Researcher: The target is the phosphohistidine phosphatase SixA from Campylobacter: MKQIYFIRHAKSEKDGKTDFDRDLSQKGKNDAKEAGKFLKKSKIKPDMIFASSAIRAAKTAKIIAGELNTKKLEFKEELYDITLDNFVNFIKKIDDKYKCVMIIAHNPTITEAAEYLSDSFITNLPTCGIFGVEFDINSFSDISEDSGEAIMFDYPKMH

The starting minibinder is: MTKEEKLQALWEELKVVLRKAVEILEKSEDEELRAIGKKLKAFLEKHDETGKPRAPGKPGDKDFFIKLFSQINPELYKELLDIFERVEEVKSE

Computed backbone of the complex, before any changes:
């Protein structure tokens, strides 16, 4: 049994030196903290958190890891501006010692991956949106189209 | 009928309602709604071609469709709510 939580980075400022360097807005920082509190209240304990190296994703992940009181966090440059095929290949290479992982990255690909793997119709994972998928598999290398079951969808404006 | 067979029948009912929504969405003056309609049409065609079983009311389905339908058509919205209520009844059996 494997679980993947797909998380879109929190709201960013419109301006930055480059797109890669655009930082979180204050609302984004607050939303990331609330997302971390929600995950903690839900008793979700990731074995590893992977995040895109882009500043907005890296900072979202650091805030969430702080709320979850975990140091298990890795930054991956390849998760920035990634295709669906390469995202799926990234997941297939995740170490099988992990049973529960979080991946913080970007639209459109984070939404596309969640839909592809879980037969879900999401259209747009909002900023700081959390989409959890559970897979009845022993190895991440066995993921495929529709191989997972959606188990969670949450986001800041879900009231 | 088994619980699984009841849920599959509700999925078929849900697809009918979703196809009616596609027709409205594709004619919308709102570009975002038209894009949603195109994506929903492709999603439904995938399921029609494969014939793959699907449970209705997965996480995200209910919230997204409820918000969408409340904007586009009151009668379809009532149909959607009825289907989701029946899904919950079957799940609680």
């Amino acid at each position: 049994m494997k679980q993947i939580y797909f998380i879109r980075h929190a709201k960013s400022e419109k301006d930055g030196k480059t797109d890669f360097d655009r930082d979180l807005s204050q609302k984004g920082k607050n939303d990331a903290k609330e997302a971390g509190k929600f995950l903690k209240k839900s008793k979700i304990k990731p074995d590893m958190i992977f995040a895109s190296s882009a500043i907005r994703a890296a900072k979202t992940a650091k805030i969430i890891a702080g709320e979850l009181n975990t140091k298990k966090l890795e930054f991956k440059e390849e998760l920035y501006d990634i295709t669906l095929d390469n995202f799926v290949n990234f997941i297939k290479k995740i170490d099988d010692k992990y049973k529960c992982v979080m991946i913080i990255a970007h639209n459109p690909t984070i939404t596309e991956a969640a839909e592809y793997l879980s037969d879900s119709f999401i259209t747009n994972l909002p900023t700081c949106g959390i989409f959890g998928v559970e897979f009845d598999i022993n190895s991440f290398s066995d993921i495929s189209e529709d191989s997972g079951e959606a188990i969670m969808f949450d986001y800041p404006k879900m009231h | 009928m088994t619980k699984e067979e009841k849920l599959q029948a509700l999925w078929e009912e849900l697809k009918v309602v979703l196809r009616k929504a596609v027709e409205i969405l594709e004619k919308s003056e709102d570009e975002e709604l038209r894009a949603i309609g195109k994506k929903l049409k492709a999603f439904l065609e995938k399921h029609d071609e494969t014939g793959k079983p699907r449970a209705p009311g997965k996480p995200g389905d209910k919230d997204f469709f409820i918000k969408l339908f409340s904007q586009i058509n009151p009668e379809l919205y009532k149909e959607l709510l009825d289907i989701f209520e029946r899904v919950e009844e079957v799940k609680s059996e």

Modeller: All structures and binding changes here come from computation, not measurement.

Researcher: Can a binder with Lys46Arg and Pro59Val out-bind the starting design?

Modeller: No, it is predicted to fall short. Originally, Lys46 in binder helix 2 forms salt bridges with target Asp119, Glu145 and Asp146, while the binder's loop residue Pro59 rests against target strand residues Ala150, Ile151 and Met152. The mutant cannot be placed reliably, so neither mutation can be singled out.

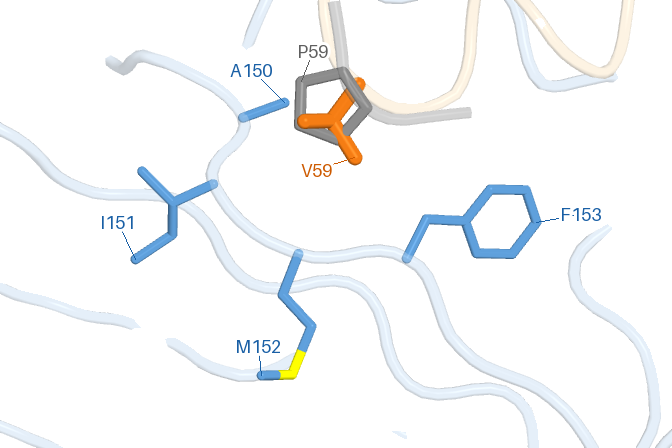
Pro59Val beside target Ala150, Ile151, Met152 and Phe153, with the old side chain gray, the new one orange and target residues blue. Here and below, any dashes link polar atoms that lie close in one sampled model; the text goes by what most predictions agree on, which may be fewer bonds.

Researcher: Is Arg54Gln an upgrade?

Modeller: No, a large predicted downgrade. From the binder's loop, Arg54 holds target Asp119 through a salt bridge and a hydrogen bond to its backbone. Shorter, neutral glutamine may be unable to keep that grip, though its placement is uncertain.

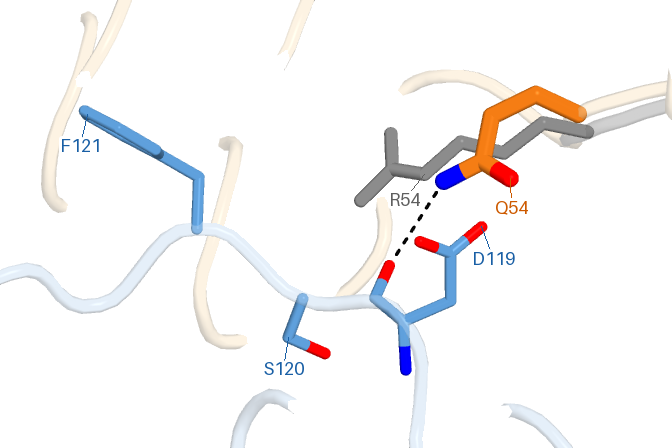
Arg54Gln near target Asp119, Ser120 and Phe121.

Researcher: Suppose I claim that His47Gln makes a better binder than the parent. Do you agree?

Modeller: I agree, it is predicted to bind better, and it becomes the parent. His47 in binder helix 2 hydrogen-bonds to target Asp119, which glutamine only grazes. Other contacts shift, with binder Phe64 leaving target Phe121 and meeting Ile122, but they don't clearly explain the gain.

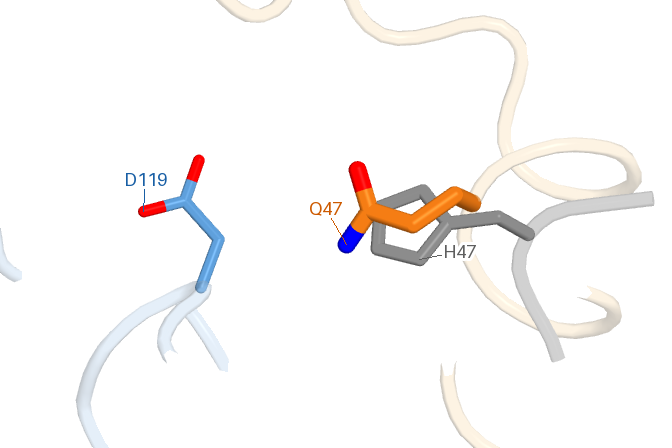
His47Gln beside target Asp119.

Researcher: Is Leu40Gly with Lys58Ala likely to strengthen binding?

Modeller: No, the pair is expected to weaken it greatly. Leu40 in binder helix 2 lies against target Phe121, and the binder's loop residue Lys58 forms a salt bridge with target Asp119. No dependable complex emerges for the mutant. Trimming both side chains presumably removes these contacts, and glycine may also loosen the helix.

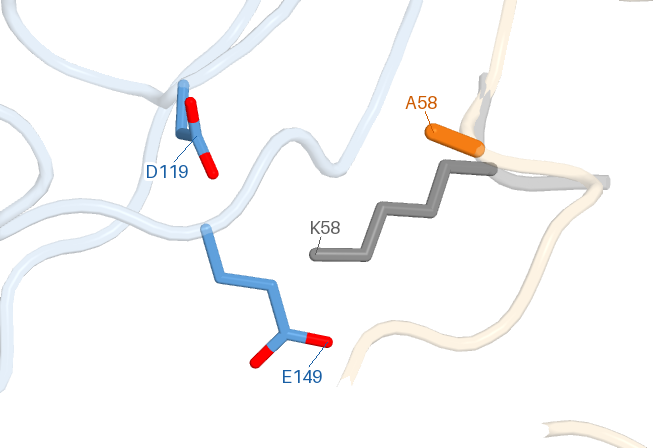
Lys58Ala near target Asp119 and Glu149.

Researcher: Do Lys58Tyr and Asp63Val together help or hurt?

Modeller: They hurt predicted binding. Tyrosine still touches target Asp119 but gives up the salt bridge. In binder helix 3, valine keeps Asp63's contact with target Phe153 and adds Met158. The lost charge pairing may outweigh the extra nonpolar contact.

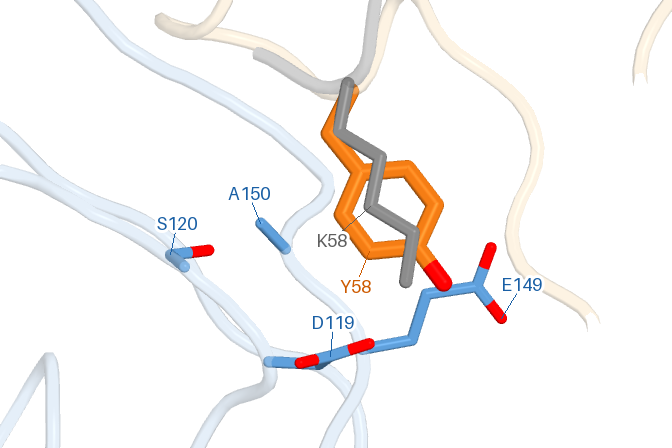
Lys58Tyr among target Asp119, Ser120, Glu149 and Ala150.

Researcher: Can the mutant with Asp61Glu and Phe64Tyr out-bind the parent?

Modeller: Yes, in the predictions it can, and both helix 3 mutations carry forward. Binder Phe64 touches target Ile122 and Phe153, whereas tyrosine lies along target Phe121, Ile122 and Thr123 and hydrogen-bonds to Thr123. A ring with a polar tip plausibly suits this partly greasy, partly polar loop. Binder position 61 makes no steady contact before or after, but its contribution cannot be excluded.

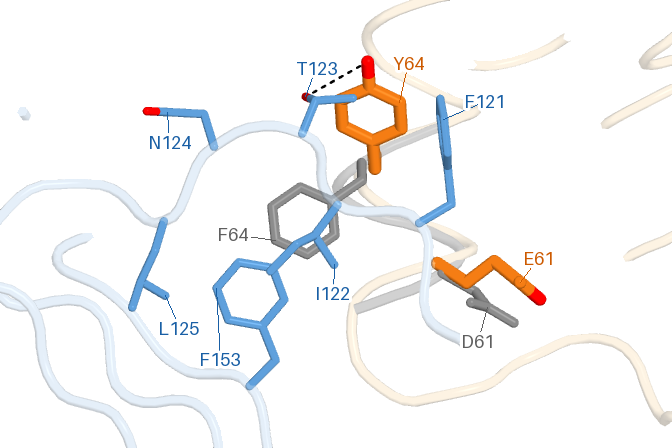
Phe64Tyr and Asp61Glu with target Phe121 through Leu125 and Phe153.

Researcher: Is Gly60Pro an upgrade?

Modeller: No, it is modelled as a severe downgrade. Gly60 in the binder's loop only brushes target Phe153, while proline meets the strand from Ala150 to Phe153. However, binder Lys39 loses its salt bridge to target Glu115, and binder Lys46 its bridge to target Asp146. Rigid proline may reshape the loop, gaining local contact at the expense of the wider fit.

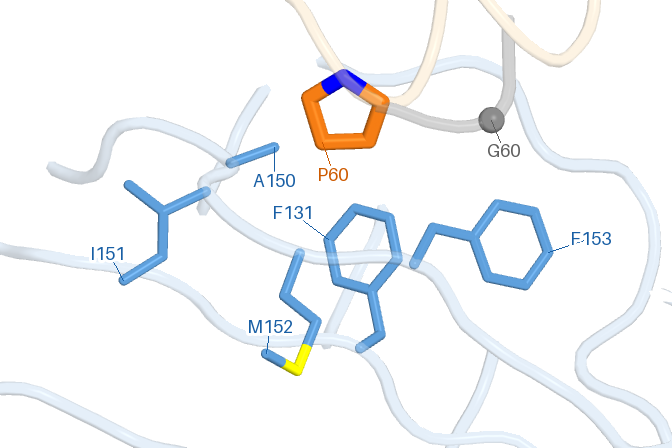
Gly60Pro near target Phe131 and Ala150 through Phe153.

Researcher: Phe43Leu with Tyr64Phe makes a better binder: agree or disagree?

Modeller: Disagree; predicted binding is far worse. In binder helix 2, leucine touches target Phe121 just as Phe43 does. Removing binder Tyr64's hydroxyl ends the hydrogen bond to target Thr123, and contact with Ile122 goes too, as does binder Lys46's bridge to target Asp119. That fits a useful hydroxyl, though the smaller leucine may share the blame.

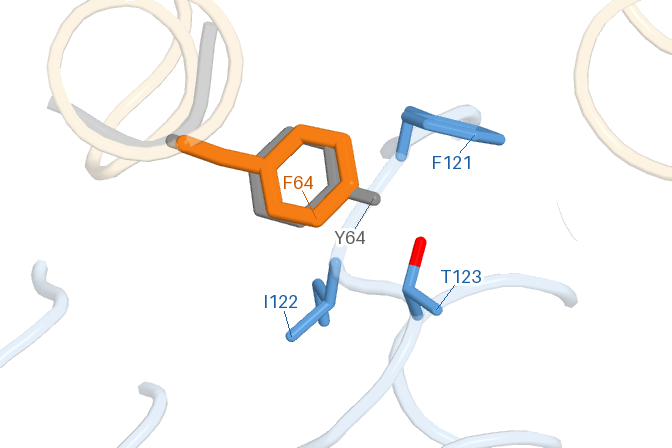
Tyr64Phe beside target Phe121, Ile122 and Thr123.

Researcher: Are Phe43Met and Lys46Leu likely to strengthen binding?

Modeller: No, they are predicted to weaken it sharply. The binder gives up an aromatic ring against target Phe121 and a positive charge facing target Asp119, Glu145 and Asp146. The new contacts are too uncertain to read, but leucine seems a poor partner for that acidic cluster.

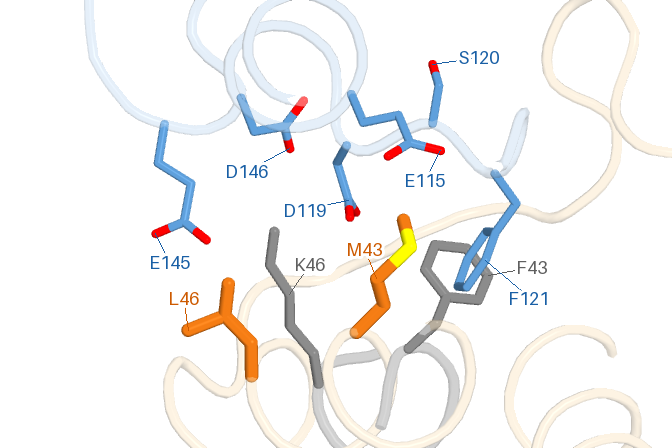
Lys46Leu and Phe43Met with target Glu115, Asp119, Ser120, Phe121, Glu145 and Asp146.

Researcher: Does combining Arg54His and Tyr64His help or hurt?

Modeller: It hurts, by the computed result. Binder His54 scarcely reaches target Asp119, losing arginine's salt bridge and backbone hydrogen bond. Binder His64 keeps the hydrogen bond to target Thr123 and adds one to Ile122's backbone. Binder Lys46 also lets go of target Asp119, so a looser hold there is a plausible cause.

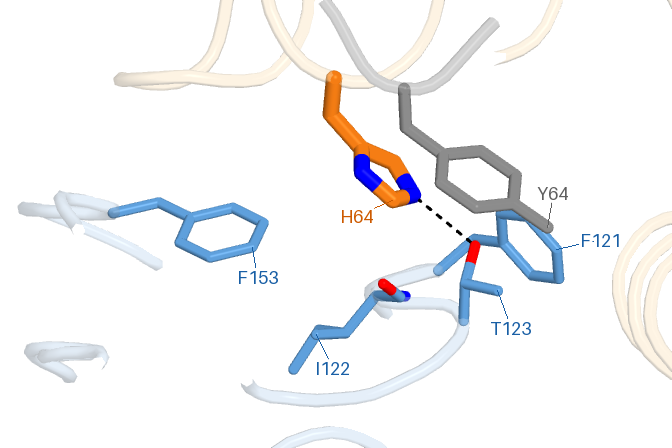
Tyr64His among target Phe121, Ile122, Thr123 and Phe153.

Researcher: Can Ile36Leu with Arg54Lys out-bind the parent?

Modeller: No, it is expected to fall far short. Ile36 in binder helix 2 skims target Phe121, and leucine settles against both Phe121 and Thr123. Binder Lys54 retains the salt bridge to target Asp119 but lacks arginine's backbone hydrogen bond. Charge alone may be insufficient here, although the leucine could also be responsible.

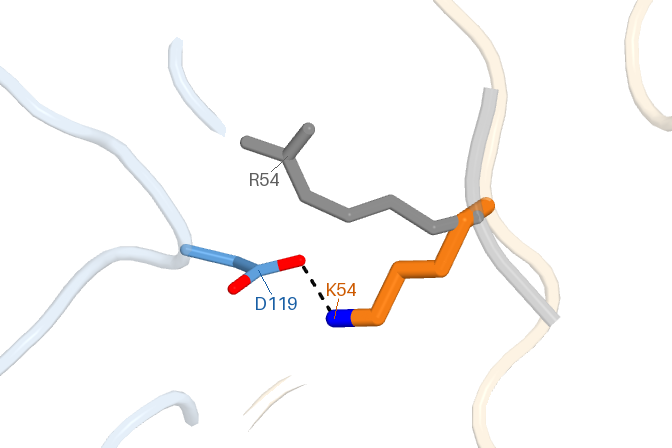
Arg54Lys beside target Asp119.

Researcher: Is Lys46Tyr with Pro59Phe an upgrade?

Modeller: No, a major downgrade in predicted binding, with no trustworthy bound arrangement. Tyrosine cannot replace binder Lys46's salt bridges to the target's acidic cluster, and phenylalanine may be too bulky where binder Pro59 fits against the target strand.

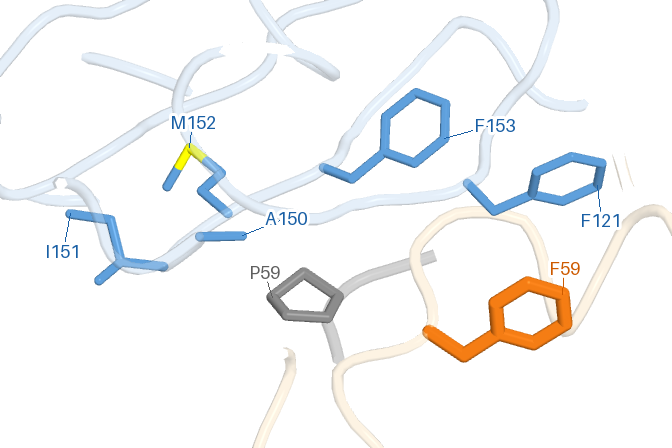
Pro59Phe, laid onto the parent's pose, near target Phe121 and Ala150 through Phe153.

Researcher: Say Lys58Gln with Pro59Thr binds better than the parent. Would you agree?

Modeller: I disagree; it is computed to bind much worse. In this parent, binder Lys58 pairs with target Glu149, and binder Pro59 covers the adjoining target strand. The mutant's position is unresolved, but losing both the charge and proline's rigid ring could unseat this loop.

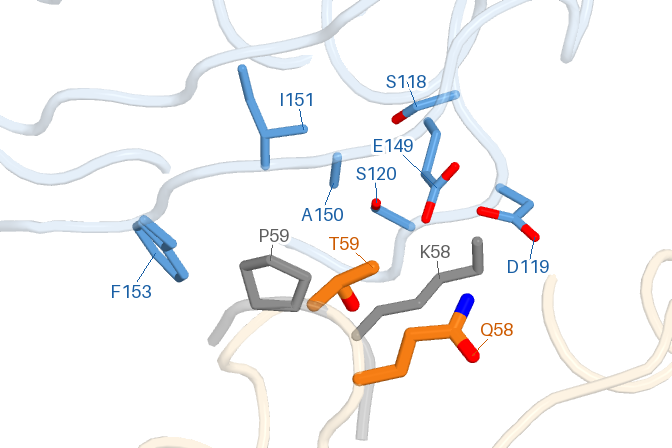
Pro59Thr and Lys58Gln near target Ser118 through Ser120, Glu149 through Ile151, and Phe153.

Researcher: Is Gln47His likely to strengthen binding?

Modeller: Yes, likely, according to the predictions, and this mutant becomes the parent. Both side chains hydrogen-bond to target Asp119, so the contacts don't explain the gain. This reverses an earlier favorable mutation, suggesting that the preference depends on the rest of the binder, which now carries Glu61 and Tyr64.

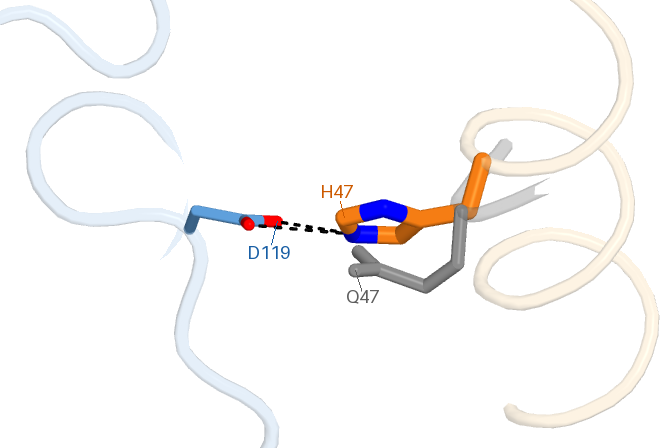
Gln47His beside target Asp119.

Researcher: Does Arg54His alone help or hurt?

Modeller: Neither; predicted binding is about equal, so the parent keeps arginine. Histidine replaces the salt bridge to target Asp119 with a hydrogen bond and close contact, while preserving the bond to its backbone. That backbone bond may matter more than charge. It is missing from the lysine mutant and from the earlier histidine mutant, which also differs at binder positions 47 and 64.

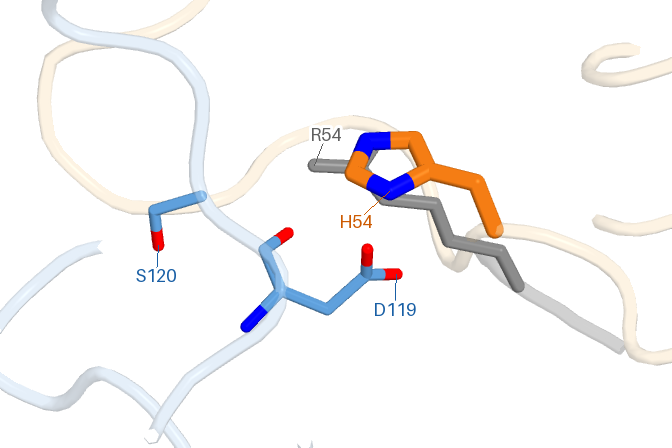
Arg54His beside target Asp119 and Ser120.

Researcher: Which design is best overall?

Modeller: The one carrying Asp61Glu and Phe64Tyr, with His47 restored, which is predicted to bind far better than the start: MTKEEKLQALWEELKVVLRKAVEILEKSEDEELRAIGKKLKAFLEKHDETGKPRAPGKPGEKDYFIKLFSQINPELYKELLDIFERVEEVKSE

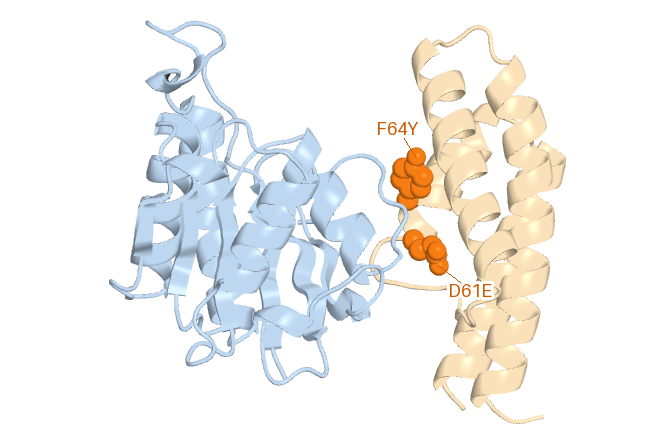
The whole final complex, with the target pale blue, the binder pale orange and the side chains from Asp61Glu and Phe64Tyr as orange spheres.

Researcher: What does this target want from a binder?

Modeller: The predictions favor surrounding target Phe121 with hydrophobic side chains, here binder Leu40, Phe43, Tyr64 and Phe65. At binder position 64, they appear to prefer an aromatic ring that also hydrogen-bonds to target Thr123.

They also favor polar partners for target Asp119: histidine at binder position 47 in this setting, and arginine or histidine at 54, provided it reaches the target backbone. Binder lysines complement the target's acids, with Lys39 meeting Glu115, Lys46 meeting Asp119 and Asp146, and Lys58 meeting Glu149. Against the target strand from Ala150 to Met152, the favored binder loop has compact Pro59 followed by flexible Gly60.

The predictions argue against glutamine at binder position 54 and proline at 60. Replacing binder Leu40, Phe43, Lys46, Lys58 or Pro59 also looks risky, although that evidence comes only from paired mutations. Added contact seems a poor trade when it costs the polar links that hold the binder in position.